Student: How does a nanobody grip a surface where acidic side chains crowd beside a hydrophobic patch and an asparagine-bearing loop? My target is the toxin component of a Campylobacterota toxin-antitoxin system.

Target: MEKRVAHYNLQSIKDFISGGKYFITRTARVDYVNLGFDDDEVIEIIMSLVHQDLYKSMTTYSDNKIWQDVYHKRVNNLELYIKLQMTSEAIVISFKERT

Starting nanobody: QVQLQESGGGLVQAGGSLRLSCTTSGFTISNFNLSWFRQAPGEEREFVGAIPFSDGSTDYADSVKGRFTISRDNAKNTFYLQMNSLKTEDTAVYYCAKIFISRDPRDPENAKYWGQGTQVTVSS

A model of the two together, with the target as the first chain:
Amino acid sequence: MEKRVAHYNLQSIKDFISGGKYFITRTARVDYVNLGFDDDEVIEIIMSLVHQDLYKSMTTYSDNKIWQDVYHKRVNNLELYIKLQMTSEAIVISFKERT
Amino acid sequence: QVQLQESGGGLVQAGGSLRLSCTTSGFTISNFNLSWFRQAPGEEREFVGAIPFSDGSTDYADSVKGRFTISRDNAKNTFYLQMNSLKTEDTAVYYCAKIFISRDPRDPENAKYWGQGTQVTVSS
Repeated sequence: MEKRVAHYNLQSIKDFISGGKYFITRTARVDYVNLGFDDDEVIEIIMSLVHQDLYKSMTTYSDNKIWQDVYHKRVNNLELYIKLQMTSEAIVISFKERT
Repeated sequence: QVQLQESGGGLVQAGGSLRLSCTTSGFTISNFNLSWFRQAPGEEREFVGAIPFSDGSTDYADSVKGRFTISRDNAKNTFYLQMNSLKTEDTAVYYCAKIFISRDPRDPENAKYWGQGTQVTVSS
């Protein structure tokens, strides 16, 4: 399922991140390291997101009750695809270049 | 796996010229601000110049303006420092660096990834 509005409150995601209650998936880390980003840069980019950067929210293939919010962000010459989820912590699911 | 490697250093007479290269891997150079720094023995690293990711103006330290030029070759993932009218005061180890996004390229604390450096020695 997909929708054109955020499932999670973006400020709540940011509050979890600044409170240190977050997790970055291995896939997301590999992808942004290959783009040349440091962990600190990734956090700064996510903290710079605004509601207008939202592309869509979507459910996972394996569980249609789990929503993930997709943001698009331009940083320098890079067009980024950033997928976020929130549980008891913020989760960076994807951080890669848009195709 | 960001890597930078300087090359092209050596011994040169005052008034001479030298071209340094910074070969990079693990990122696309057109996506980041890139800087040259130098360090003489017993001194802090000093800003030399920077080339922005955009088509904006290159930036130079006052001590090298008009003598040094930075350029890049995006296809080779390489950028350069052309040094002309060299002075004995230009003797140092030269480093290239990738600058953190949205950070001041003049400040060496805004770079995590450095090359190993290349020695430039200017004799009188």

Tutor: It must match charge and shape together. Binder K98, R103 and K112 pair with target E41, E44 and D38, respectively, while binder F32 and I101 cover target F37. Numbering is sequential along each chain. All structures and binding effects here are predictions, not laboratory measurements.

Student: What do F53W and F100K do?

Tutor: Predicted affinity rises, making this mutant the incumbent. In CDR3, lysine keeps phenylalanine's contact with target E41 and adds salt bridges to D38 and D40. In CDR2, tryptophan adds a hydrogen bond to target N76 and reaches N77. These gains apparently outweigh losing K98's salt bridge and I101's packing against target E41 and I45.

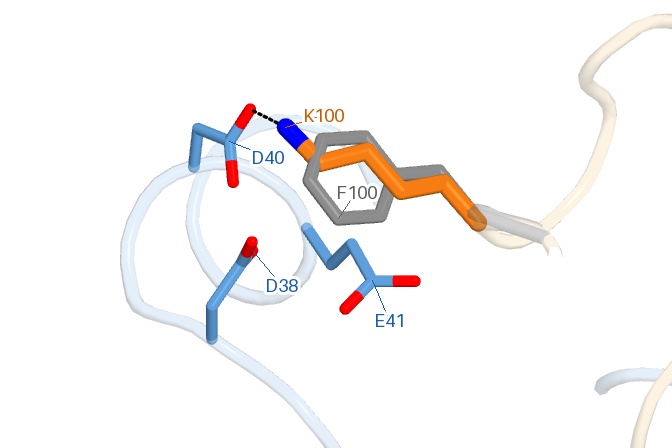
F100K beside target D38, D40 and E41, with the old side chain gray, the new orange and target residues blue. The close-ups each come from a single predicted structure, whose polar contacts are dashed; the text goes by what most predictions agree on, which may be fewer bonds.

Student: And W53F with K112P?

Tutor: The calculation favors the pair, and both carry forward. Phenylalanine trades the hydrogen bond with target N76 for a backbone one with N77. Proline in CDR3 loses the salt bridge to target D38, so position 53 may be compensating.

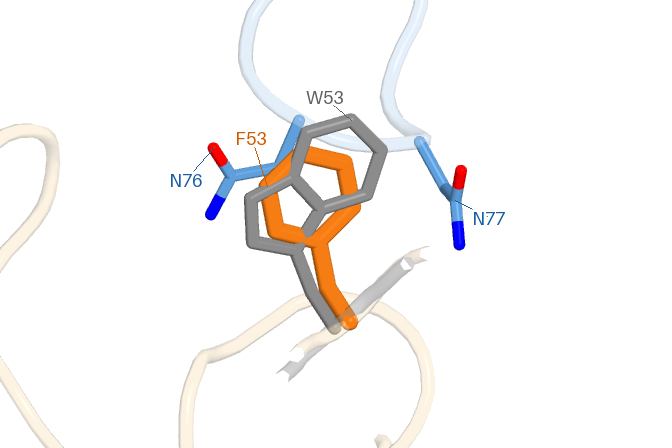
W53F near target N76 and N77.

Student: What about N31H and I101Y?

Tutor: Computed binding goes down sharply. In CDR1, histidine preserves the contacts with target N76 and L78. Tyrosine leaves target F37 for I45, suggesting that its ring fits poorly where isoleucine sits. Binder F53 also loses its backbone hydrogen bond.

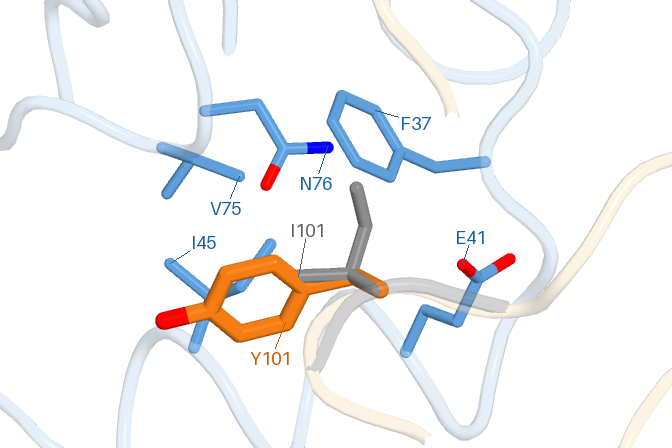
I101Y among target F37, E41, I45 and V75.

Student: Suppose I101Y comes with K100R?

Tutor: That is predicted to weaken binding. Tyrosine again loses target F37, and arginine bridges only to target D38, whereas lysine also reaches D40. Either loss could contribute.

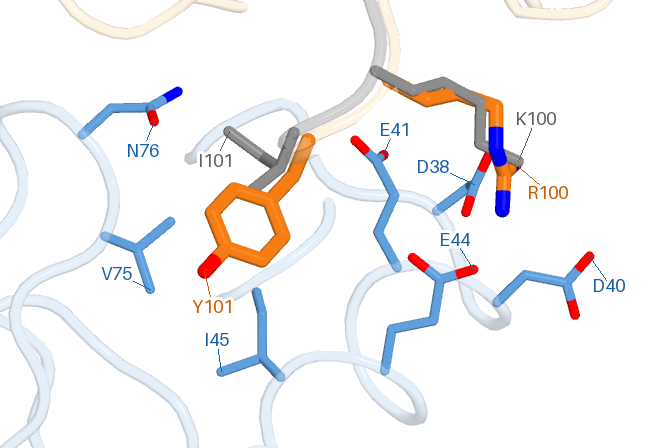
I101Y and K100R with target D38, D40, E41 and V75.

Student: How do N110S and P112K fare?

Tutor: They are predicted to be beneficial and give the new incumbent. Proline only grazes target D38, while lysine rests against it and restores the salt bridge. Framework V2 also regains target G36. Neither residue at CDR3 position 110 touches the target steadily, so contacts cannot explain any contribution from serine.

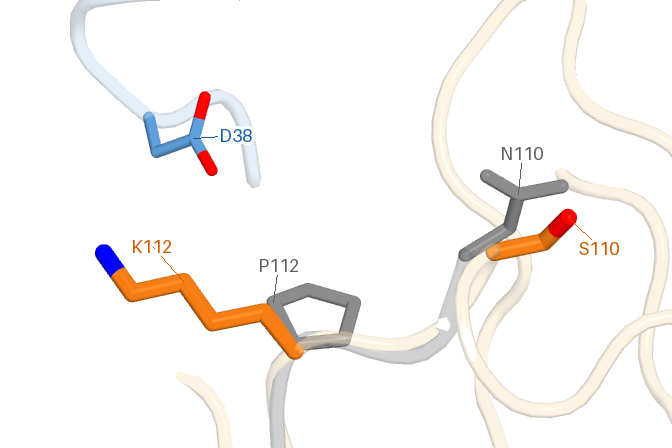
P112K and N110S with target D38.

Student: What happens with F53R and K100F?

Tutor: Predicted affinity falls steeply, and the nanobody cannot be placed reliably. The substitutions remove a ring from target N76 and a charge from target D38 and D40, plausibly loosening both areas.

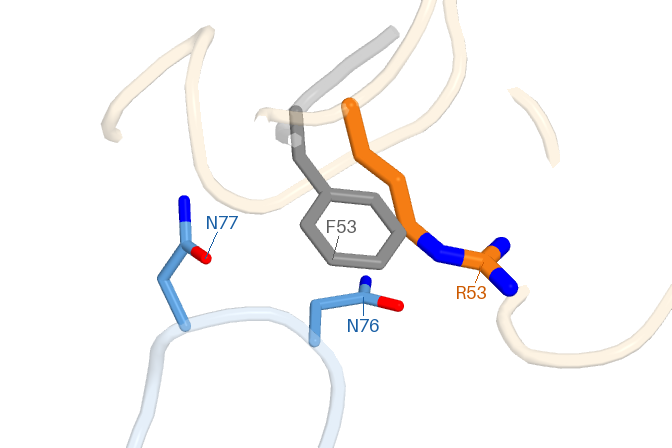
F53R beside target N76 and N77.

Student: And K100F alongside F53W?

Tutor: This mutant is disfavored by the calculation. Tryptophan hydrogen-bonds to target N76, replacing the backbone bond to N77. F100 lies against target D38 and E41 but cannot form lysine's salt bridges, probably a poor exchange on an acidic surface.

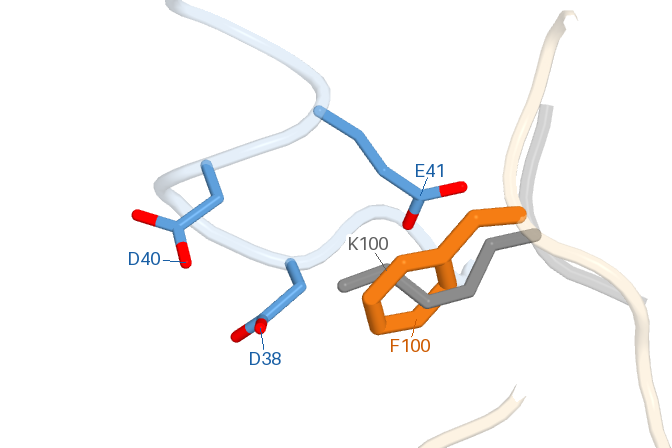
K100F facing target D38, D40 and E41.

Student: What of F32L and N33Y in CDR1?

Tutor: They are predicted to be strongly deleterious, with no dependable bound arrangement. Leucine may not reproduce F32's broad contact with target G36 and F37. Alternatively, tyrosine may crowd a spot where N33 just brushes target N76.

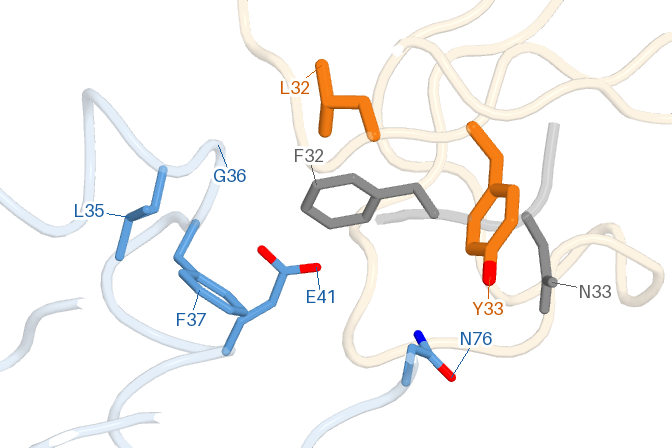
F32L and N33Y near target G36, F37 and N76.

Student: How about F32R with R103S?

Tutor: Computed binding drops a long way, and the new contacts are uncertain. The likely costs are the aromatic cover over target F37 and the CDR3 charge that pairs with target E44.

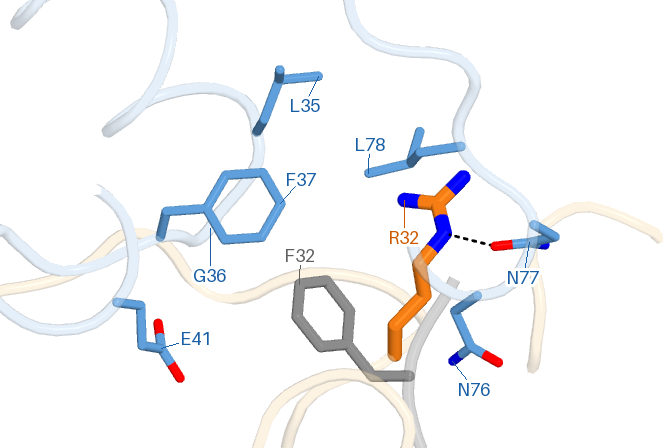
F32R near target L35, G36 and F37.

Student: What if F53W accompanies K100L?

Tutor: Predicted affinity falls. Tryptophan makes the same hydrogen-bond swap on the target's asparagines. Leucine keeps contact with target E41, and I101 regains packing there, but the bridges from position 100 to target D38 and D40 vanish. Nonpolar contact seems insufficient to replace them.

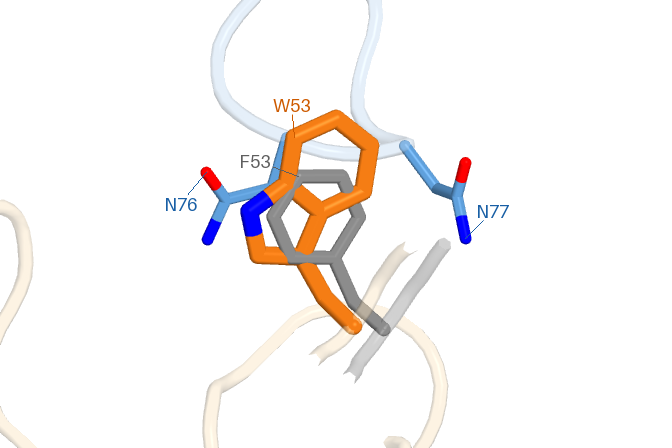
F53W alongside target N76 and N77.

Student: And F27V with F53T?

Tutor: The calculation heavily disfavors them and settles on no trustworthy pose. F27 in CDR1 only skims target L35 and G36, though it may support its own loop. Threonine may be too small to replace F53 against target N76.

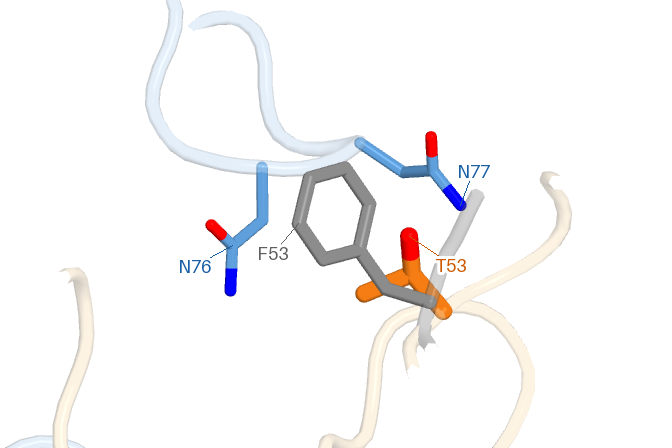
F53T laid onto the earlier design's pose, near target N76 and N77.

Student: What comes of F53W plus I101P?

Tutor: They are predicted to weaken binding greatly. Tryptophan again contacts target N76 and N77. Proline still touches target F37 and V75, but the backbone hydrogen bond to E41 disappears, consistent with proline lacking an amide hydrogen. Binder K100 also loses target D38, and binder S30 its bond to target N77.

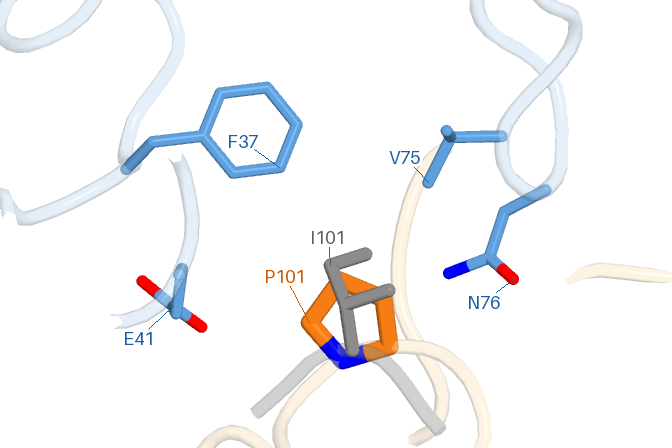
I101P among target F37, E41 and V75.

Student: How does I29S with I101L compare?

Tutor: Predicted affinity plunges, leaving the binding geometry unresolved. Leucine branches differently from isoleucine and may fit target F37 and V75 less well. I29 in CDR1 has no stable target contact, so any cost there is presumably structural.

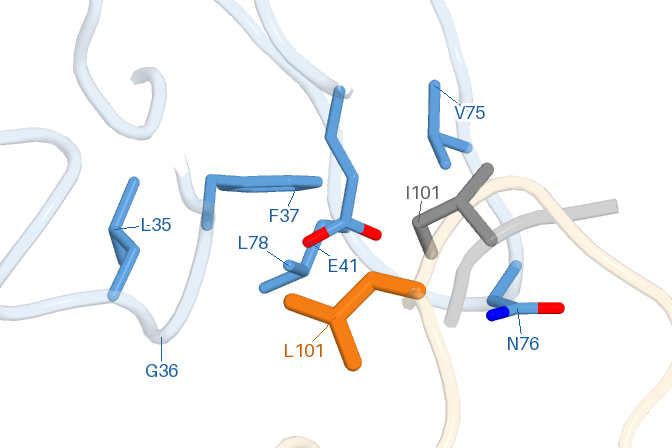
I101L near target F37, E41 and V75.

Student: What about F53H and R103Y?

Tutor: Computed binding goes far down. Histidine keeps phenylalanine's contacts and adds a hydrogen bond to target N76. Tyrosine reduces the salt bridge with target E44 to a hydrogen bond, making lost charge a plausible cause, though histidine may share responsibility.

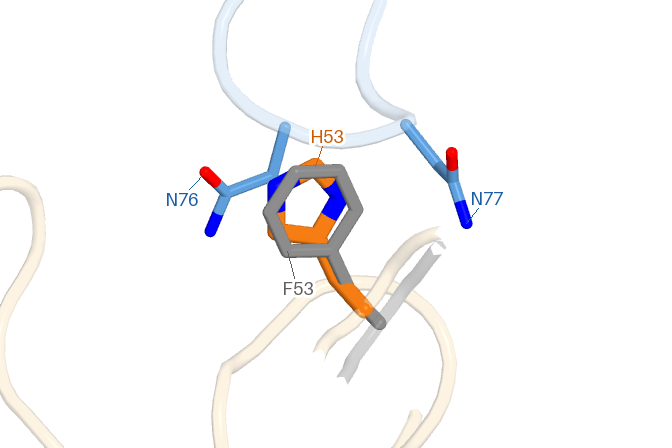
F53H beside target N76 and N77.

Student: And K98R with I101V?

Tutor: That pair is predicted to be highly deleterious. In CDR3, arginine keeps the bond to target G36's backbone and gains a bridge to E41, but binder K100 loses both of its bridges. The shorter valine retains only target V75, giving up F37 and E41. One new ion pair apparently cannot cover those losses.

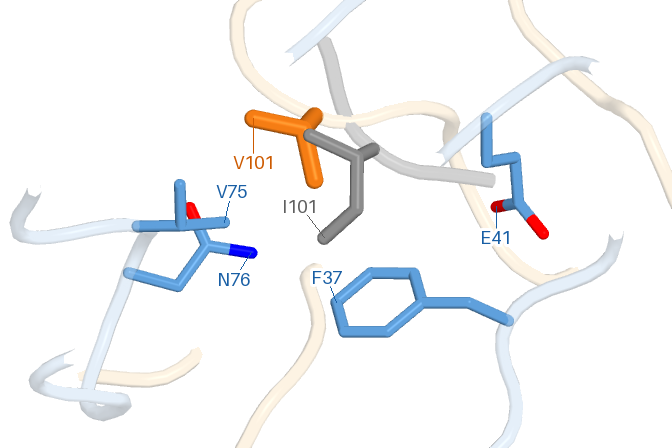
I101V with target F37, E41 and V75.

Student: What do I101R and R103Y do?

Tutor: The calculation strongly disfavors them and offers no reliable placement. Arginine would bring charge to hydrophobic target F37 and V75, while tyrosine removes it opposite target E44. Both look like mismatches.

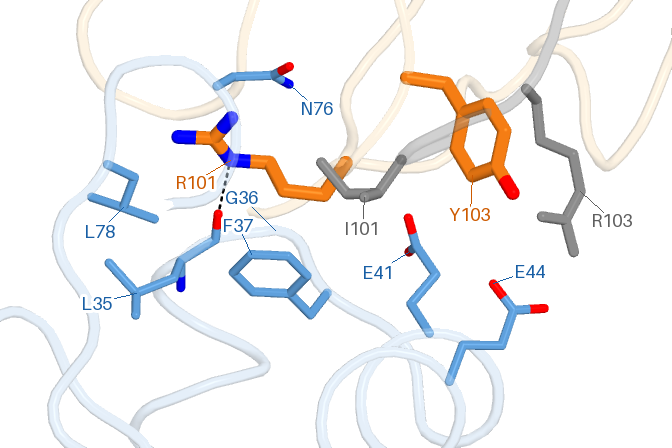
I101R and R103Y near target F37, E41 and E44.

Student: Which design ranks highest overall?

Tutor: The incumbent, which differs from the start by F100K and N110S and has far stronger predicted binding, with a confidently modelled interface: QVQLQESGGGLVQAGGSLRLSCTTSGFTISNFNLSWFRQAPGEEREFVGAIPFSDGSTDYADSVKGRFTISRDNAKNTFYLQMNSLKTEDTAVYYCAKIKISRDPRDPESAKYWGQGTQVTVSS

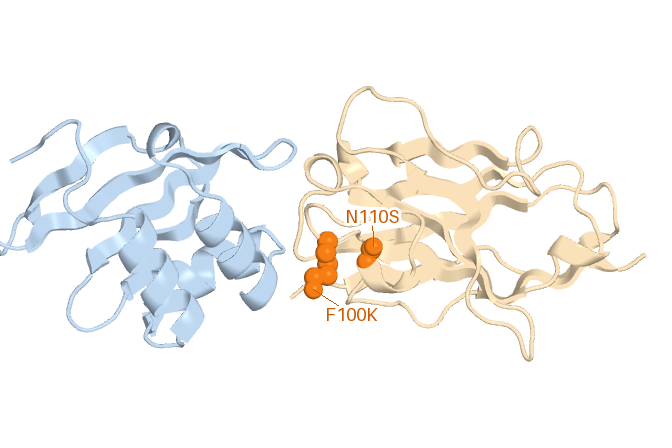
The final complex, with the target pale blue, the binder pale orange and the F100K and N110S side chains as orange spheres.

Student: So what does this target want from a binder?

Tutor: The predictions favor positive charges facing its acids: lysine at 100 for target D38 and D40, arginine at 103 for target E44 and, less certainly, lysine at 112 for target D38. They favor F32 and I101 over target F37, with I101 also meeting target V75 and making a backbone hydrogen bond to E41. Binder K98 holds target G36's backbone, while binder S30, N31 and F53 engage the target's N76 and N77 loop.

They disfavor mutants that remove the charge at 100 or 103, reshape I101, or give up the phenylalanines at 32 and 53. Because the substitutions come in pairs, each preference at a single position remains an inference.